The nanobody in this post covers a patch of beta strands and neighbouring loops on alpha-mannosidase from Mycobacterium tuberculosis. The surface mixes hydrophobic side chains with exposed acidic and basic ones. Every structure and outcome here is computed, and no binding has been measured.

Target sequence, possibly one domain of the enzyme: MPFTLGAGAHLQADIALSIPAGAPPGPYPVRAQLRVVDTAVPAAWRQVVEDVCVVTVGADSDLEELVYLVDGPADIELAAGDRARLAVTIGSRAHAELALDAHSISPWGTWEWIGPPALGAVLPARGMAKLAFDVTPPAWLEPGQWWALVRVGCAGQLVYSPAVKVSVT

Starting nanobody: DVQLVESGGGLVQPGGSLRLSCAASESIIRRYNMAWYRQGPGEQRELVAVILLDGFPLYADSVKGRFTISRDNAKNMVYLLMSNLRPEDTAVYYCNRRSTAPWGQGTQVTVSS

Structure prediction before any mutation:
Amino acid sequence: MPFTLGAGAHLQADIALSIPAGAPPGPYPVRAQLRVVDTAVPAAWRQVVEDVCVVTVGADSDLEELVYLVDGPADIELAAGDRARLAVTIGSRAHAELALDAHSISPWGTWEWIGPPALGAVLPARGMAKLAFDVTPPAWLEPGQWWALVRVGCAGQLVYSPAVKVSVT
Amino acid sequence: DVQLVESGGGLVQPGGSLRLSCAASESIIRRYNMAWYRQGPGEQRELVAVILLDGFPLYADSVKGRFTISRDNAKNMVYLLMSNLRPEDTAVYYCNRRSTAPWGQGTQVTVSS
């Protein structure tokens, strides 16, 4: 559905979700795509894809989650040219060591300084692992605010952190 | 506002035991996983143990087998039973629901001969 927003305006829209019959129980990330058709906007800004929430399917409350977000992340404030960390701690109920992968998620155009985009790590049996991504805004970056979060994939599960504010001064 | 109060720290010899307590508000303990953190001299604060809402414990590798975290939701308490203490366990210990929430005063644990 096309719409036009002026500077400083906002739009609130409802999106209907349909769950396919027979979908396995569990969490499903909901991903929104916003496409800008104004050719005066640079091509890098014409598509925004974001994970906006997680929908849990099913009534089976006995589904055991093996992997959890147990700490982090925190809002970040730093000067351009400085370095900070976007960090989370992930816990495991598993009786065996697990391999995990993690991605920092951030607005289009920030991937050069919120990264690396992906990390691999080992999650100890019934233990915890800390994952950290560098946040390194270049010295020439004008002050502003961005968002960031961490997505962790492990044992067929996806765990999303809350989004946090990244403020560059 | 005091929402978390840590206690039970002290001076103990290597190999000794201590039980730390955390009094937390009902609104915190009923809603959140609870954790113990520690900060040794010149070190960053580190996560030591987590007790999930359903009572499942998680431990850092450095304390597995020696520390036991537990919670008593009826009394609004979280505990950390520390056994076989080592000099490297010397730190100020803090309880919290997460590292980004306000910190209490902590309780000092000192392990020395």

Residues are numbered sequentially along each chain, not by an antibody scheme. The nanobody's CDR2 loop lies across the target's Tyr68, Val70, Arg93 and Arg126, while CDR3 meets Asp71 and Ala74. All swaps are in the nanobody, and each mutant is compared with the parent, the best design so far.

## Mutant 1: positions 56, 59 and 99

How do phenylalanine 56 to leucine, tyrosine 59 to serine and serine 99 to alanine rate for affinity? Phe56 rests against the target's Arg93 and Arg126, Tyr59 grazes Arg126, Gly127 and Met128, and Ser99 hydrogen bonds to Asp71.

Prediction: Strongly negative, most likely, so the parent stays. No reliable binding pose emerges. Losing an aromatic ring or the hydroxyl at 99 could be responsible, but the swaps cannot be separated.

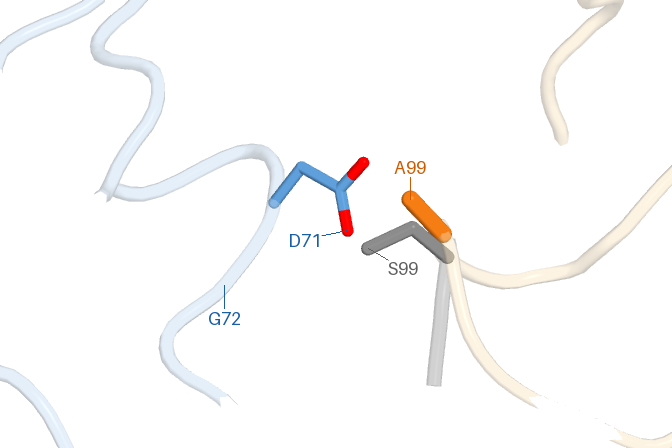
Serine 99 to alanine, overlaid on the parent's pose near Asp71 and Gly72, with the old side chain gray, the new one orange and target residues blue. These views use one predicted model apiece and draw its polar contacts as dashes; the discussion ignores those that don't recur across predictions.

## Mutant 2: positions 59 and 99

How does pairing tyrosine 59 to methionine with serine 99 to threonine compare with the parent? Tyr59 sits at the interface's edge, and Ser99 holds the target's Asp71 through backbone and side chain.

Prediction: It falls far short and is dropped. Its placement on the target is uncertain. Threonine keeps a hydroxyl, but its extra methyl may fit poorly, or the methionine may be at fault.

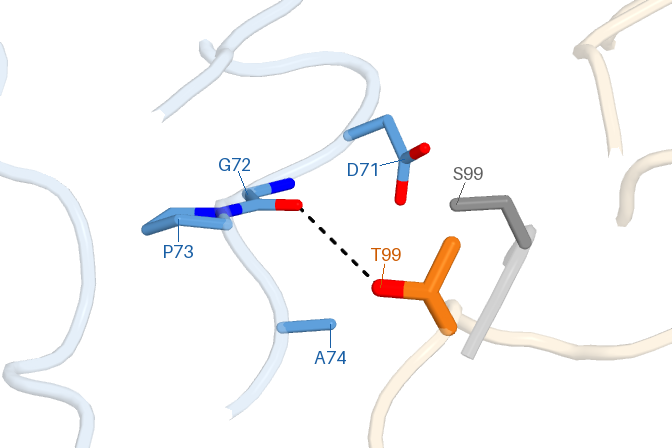
Serine 99 to threonine beside target residues Asp71 to Ala74.

## Mutant 3: position 59

Could tyrosine 59 to arginine alone boost binding? The tyrosine only brushes the target's Arg126 to Met128.

Prediction: No, it likely reduces binding, and the parent stays. With no dependable pose, the cause is a guess: the new positive charge may be unwelcome near the target's Arg126.

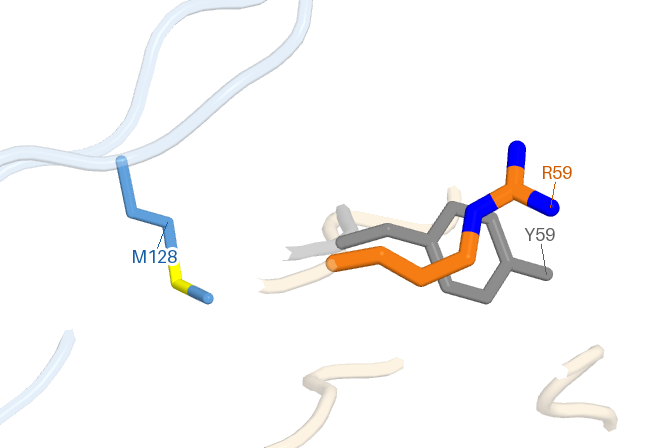
Tyrosine 59 to arginine near the target's Met128.

## Mutant 4: positions 57 and 99

What do proline 57 to threonine and serine 99 to arginine do to recognition? Pro57, in CDR2, makes no lasting target contact, while Ser99 bonds to the target's Asp71.

Prediction: Recognition suffers badly, and neither swap is kept. The mutant finds no convincing pose. Proline restricts the backbone, so removing it might loosen CDR2, but this pair does not show which swap is responsible.

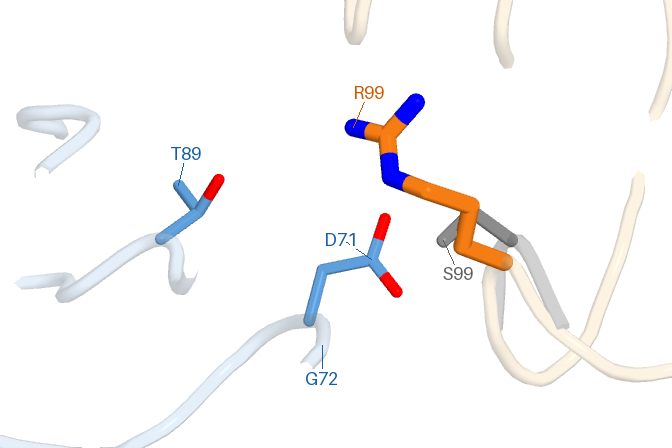
Serine 99 to arginine, overlaid on the parent's pose near the target's Asp71, Gly72 and Thr89.

## Mutant 5: position 54

Is aspartate 54 to serine likely to hurt the interaction? Asp54, in CDR2, forms a salt bridge with the target's Arg93.

Prediction: Yes, it likely hurts a great deal, so Asp54 stays. The pose becomes unreliable. Serine is short and uncharged, which suggests that the lost charge pair is an important anchor.

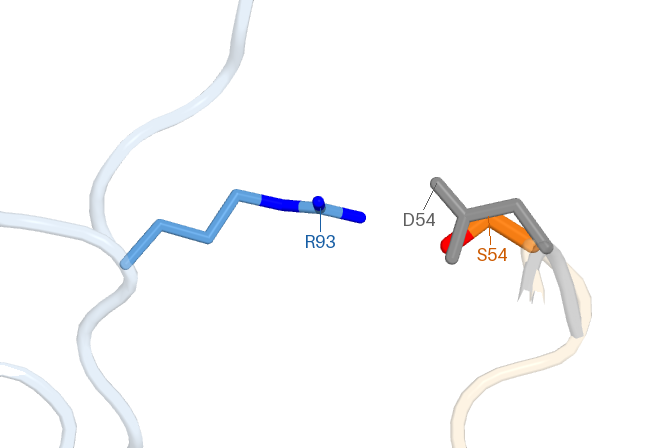
Aspartate 54 to serine, overlaid on the parent's pose beside the target's Arg93.

## Mutant 6: position 50

What is the effect of valine 50 to phenylalanine on binding? Val50, in CDR2, leans on the target's Val70.

Prediction: Neutral, with binding about unaltered, so the parent stays. Phe50 still meets Val70. The nanobody's Leu58 picks up the target's Arg126 and Gly127, while its Leu47 leaves Thr89 and its Lys64 loses a hydrogen bond to the Ala125 backbone. These gains and losses may cancel.

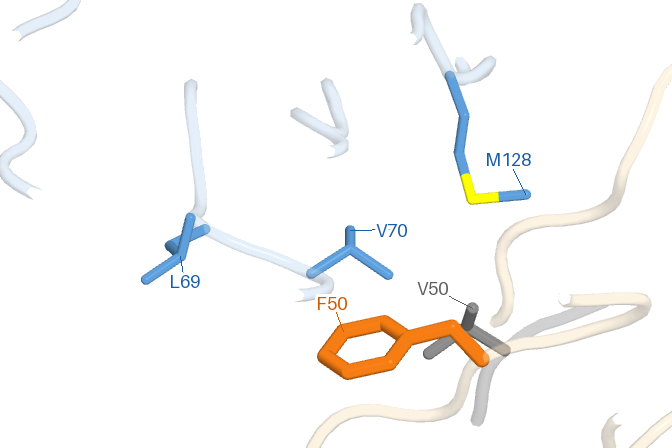
Valine 50 to phenylalanine among the target's Leu69, Val70 and Met128.

## Mutant 7: positions 50 and 100

How does valine 50 to phenylalanine rate when joined by threonine 100 to asparagine? Val50 touches the target's Val70, and Thr100, in CDR3, touches Ala74.

Prediction: Positive, most likely, and this becomes the parent. Both positions keep their partners. The nanobody's Leu47 trades Thr89 for Val70, Leu58 gains Gly127, Lys64 again loses its bond, and Ser99 adds a hydrogen bond to the target's Gly72 backbone. Since Phe50 alone is neutral, Asn100 appears to tip the balance, perhaps by seating CDR3 better against this loop.

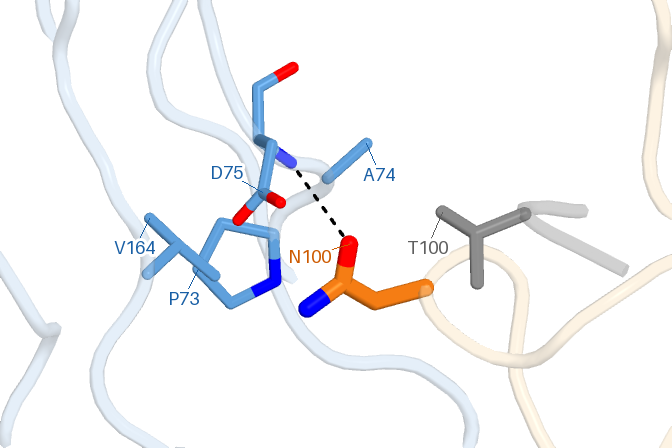
Threonine 100 to asparagine near the target's Pro73, Ala74, Asp75 and Val164.

## Mutant 8: positions 54, 98 and 99

How does a mutant with aspartate 54 to tryptophan, arginine 98 to asparagine and serine 99 to histidine compare? Asp54 pairs with the target's Arg93, Arg98 skims Asp71, and Ser99 bonds to Asp71 and Gly72.

Prediction: It falls well below the parent and is discarded. No trustworthy pose appears. Removing the salt bridge could be enough, judging by mutant 5, though the CDR3 swaps may contribute.

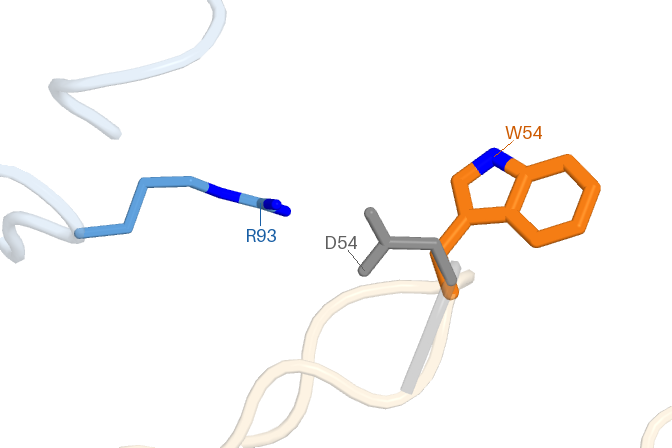
Aspartate 54 to tryptophan, overlaid on the parent's pose beside the target's Arg93.

## Mutant 9: position 56

Could phenylalanine 56 to tyrosine strengthen binding? The ring lies against the target's Arg93 and Arg126.

Prediction: No, it likely weakens binding sharply, so Phe56 stays. The pose is no longer well defined. Tyrosine adds only a hydroxyl, which may lack room or a hydrogen bonding partner here.

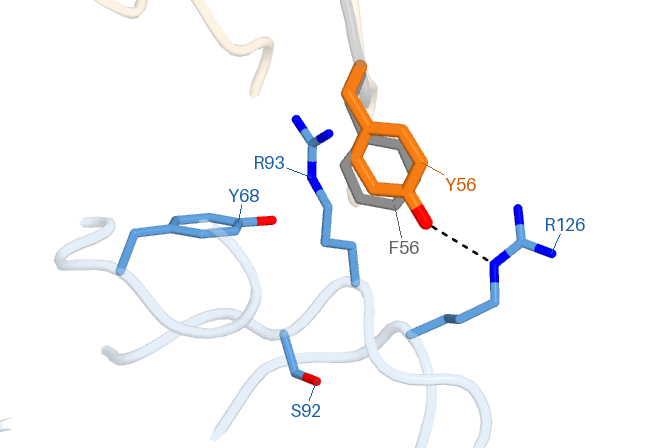
Phenylalanine 56 to tyrosine among the target's Tyr68, Ser92, Arg93 and Arg126.

## Mutant 10: position 99

How does serine 99 to arginine on its own affect recognition? Ser99 hydrogen bonds to the target's Asp71 and Gly72.

Prediction: Recognition improves, and Arg99 is carried forward. It replaces those hydrogen bonds with a salt bridge to Asp71 and lies against Ala74. A long, positive side chain plausibly suits this acidic spot. The loss in mutant 4 may therefore reflect the proline swap, or the absence of Phe50 and Asn100.

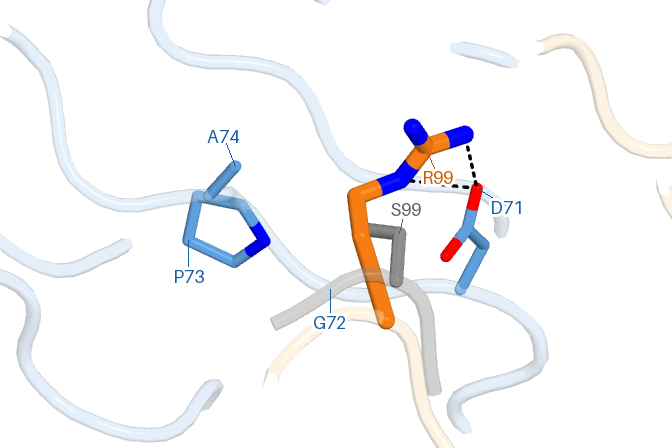
Serine 99 to arginine beside target residues Asp71 to Ala74.

## Mutant 11: position 50

Is phenylalanine 50 to methionine likely to hurt? Phe50 presses on the target's Val70.

Prediction: Yes, it likely hurts severely, and the parent stays. The mutant has no settled pose. Valine and phenylalanine both work here, so size alone is a poor explanation, and methionine may be too flexible.

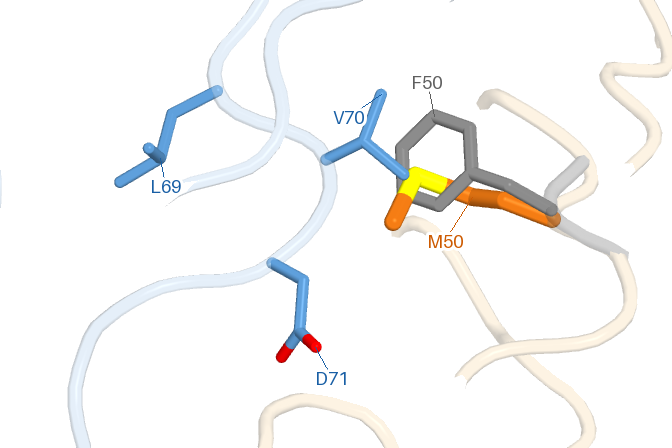
Phenylalanine 50 to methionine, overlaid on the parent's pose near the target's Leu69, Val70 and Asp71.

## Mutant 12: positions 32, 52 and 98

What is the combined effect of tyrosine 32 to asparagine, leucine 52 to alanine and arginine 98 to serine? Leu52 touches the target's Tyr68. Tyr32, in CDR1, and Arg98 have no steady partner in this parent.

Prediction: Highly favourable, and all three swaps are kept. Ala52 still touches Tyr68, the nanobody's Phe50 and Phe56 now reach it too, and Phe56 gains the target's Ser92. Trimming position 52 may let the rings close in. Asn32 and Ser98 make no steady contact but could help indirectly, so no single swap gets the credit.

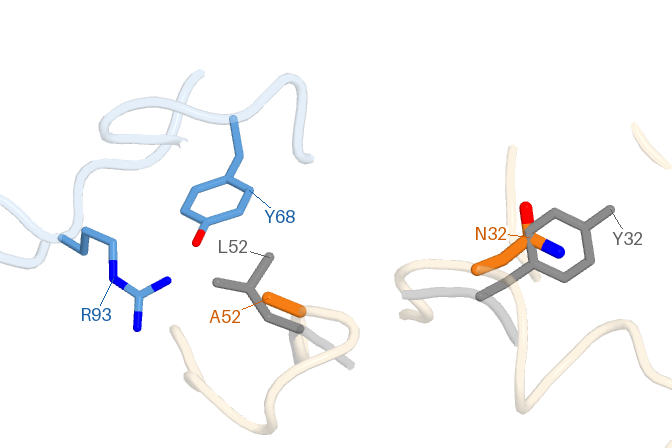
Leucine 52 to alanine and tyrosine 32 to asparagine, with the target's Tyr68 and Arg93.

## Mutant 13: positions 31 and 53

How do arginine 31 to lysine and leucine 53 to valine rate? Neither residue, in CDR1 and CDR2 respectively, consistently touches the target.

Prediction: Null, most likely, so the parent stays. The replacements also stay clear of the target, and their similar chemistry probably disturbs little.

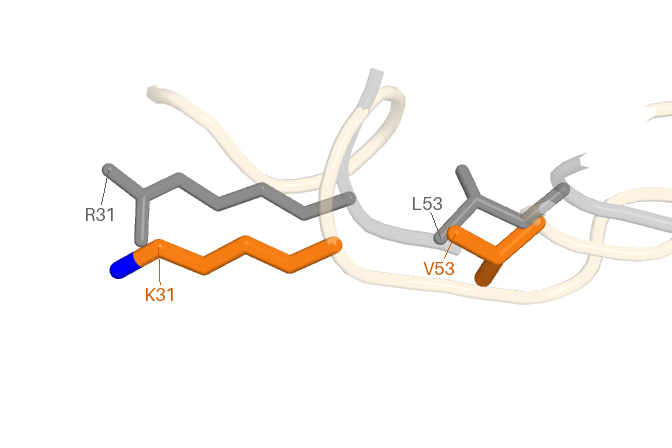
Leucine 53 to valine and arginine 31 to lysine, with no target residue close enough to draw.

## Mutant 14: positions 50, 99 and 100

How does reverting phenylalanine 50 to valine, arginine 99 to serine and asparagine 100 to threonine compare with the parent? Phe50 contacts the target's Tyr68 and Val70, Arg99 pairs with Asp71, and Asn100 by now hydrogen bonds to Asp75.

Prediction: It falls far short, and the parent stays. Val50 reaches only Val70, Ser99 returns to hydrogen bonding Asp71, and Thr100 loses steady contact. The nanobody's Leu58 gains Tyr68, but Ala52 slips off it, Leu47 leaves Val70 and Phe56 leaves Ser92. The gain in mutant 12 seems to need at least some of these earlier swaps.

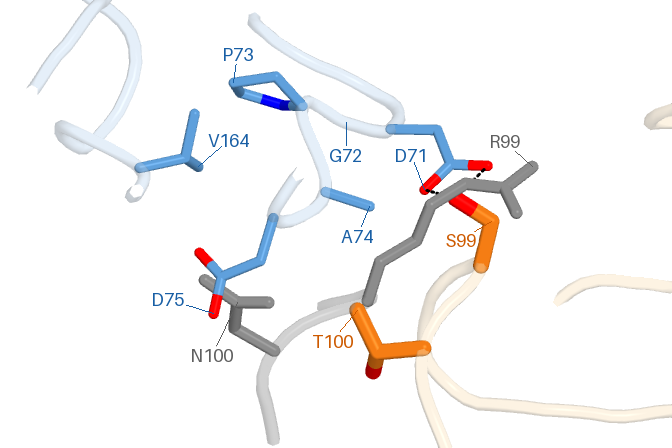
Arginine 99 to serine and asparagine 100 to threonine, with the target's Asp71 to Asp75 and Val164.

## Mutant 15: position 59

Could tyrosine 59 to serine alone boost binding? Tyr59 makes only glancing contact with the target's Met128.

Prediction: No, binding likely stays level, and the parent is retained. Ser59 grazes Met128 too, so the ring appears dispensable in this design.

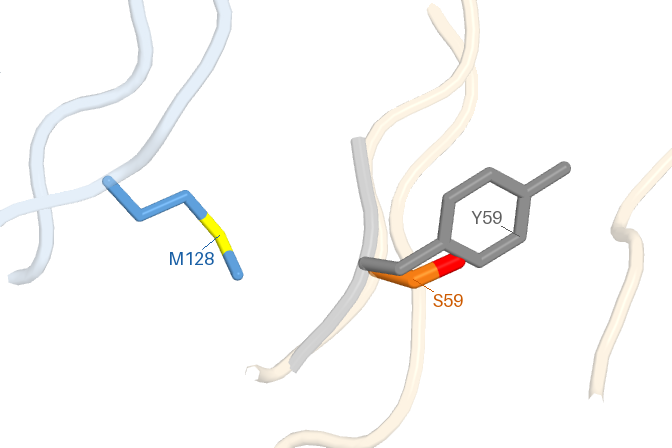
Tyrosine 59 to serine near the target's Met128.

## What the target wants

The best design is mutant 12, with a confidently modelled interface and far better predicted binding than the start. It carries Asn32, Phe50, Ala52, Ser98, Arg99 and Asn100.

Final nanobody: DVQLVESGGGLVQPGGSLRLSCAASESIIRRNNMAWYRQGPGEQRELVAFIALDGFPLYADSVKGRFTISRDNAKNMVYLLMSNLRPEDTAVYYCNRSRNAPWGQGTQVTVSS

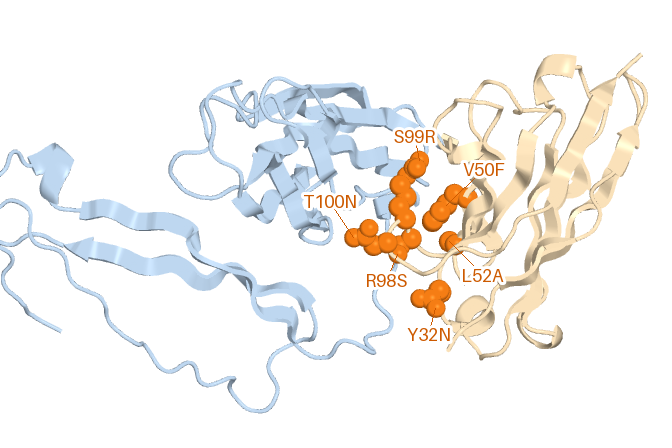
The final complex, with the target pale blue, the nanobody pale orange and side chains that differ from the start as orange spheres.

The predictions favor a hydrophobic centre flanked by complementary charges. In the centre, the nanobody's Phe50 and Phe56 surround the target's Tyr68 alongside a small Ala52, although that alanine is never tested alone. Leu47 and Leu58, never varied, cover Val70 and Met128.

On one flank, the predictions favor an acid at 54 for the target's Arg93. On the other, they favor arginine at 99 for Asp71, which the framework's Tyr37 also hydrogen bonds, and asparagine at 100 for Asp75. Positions 31 and 53 tolerate conservative swaps, and 59 accepts serine.

They argue against removing the charge at 54, adding a hydroxyl to Phe56, or placing methionine at 50 or arginine at 59. Pro57 is safest left alone, though the evidence there is indirect.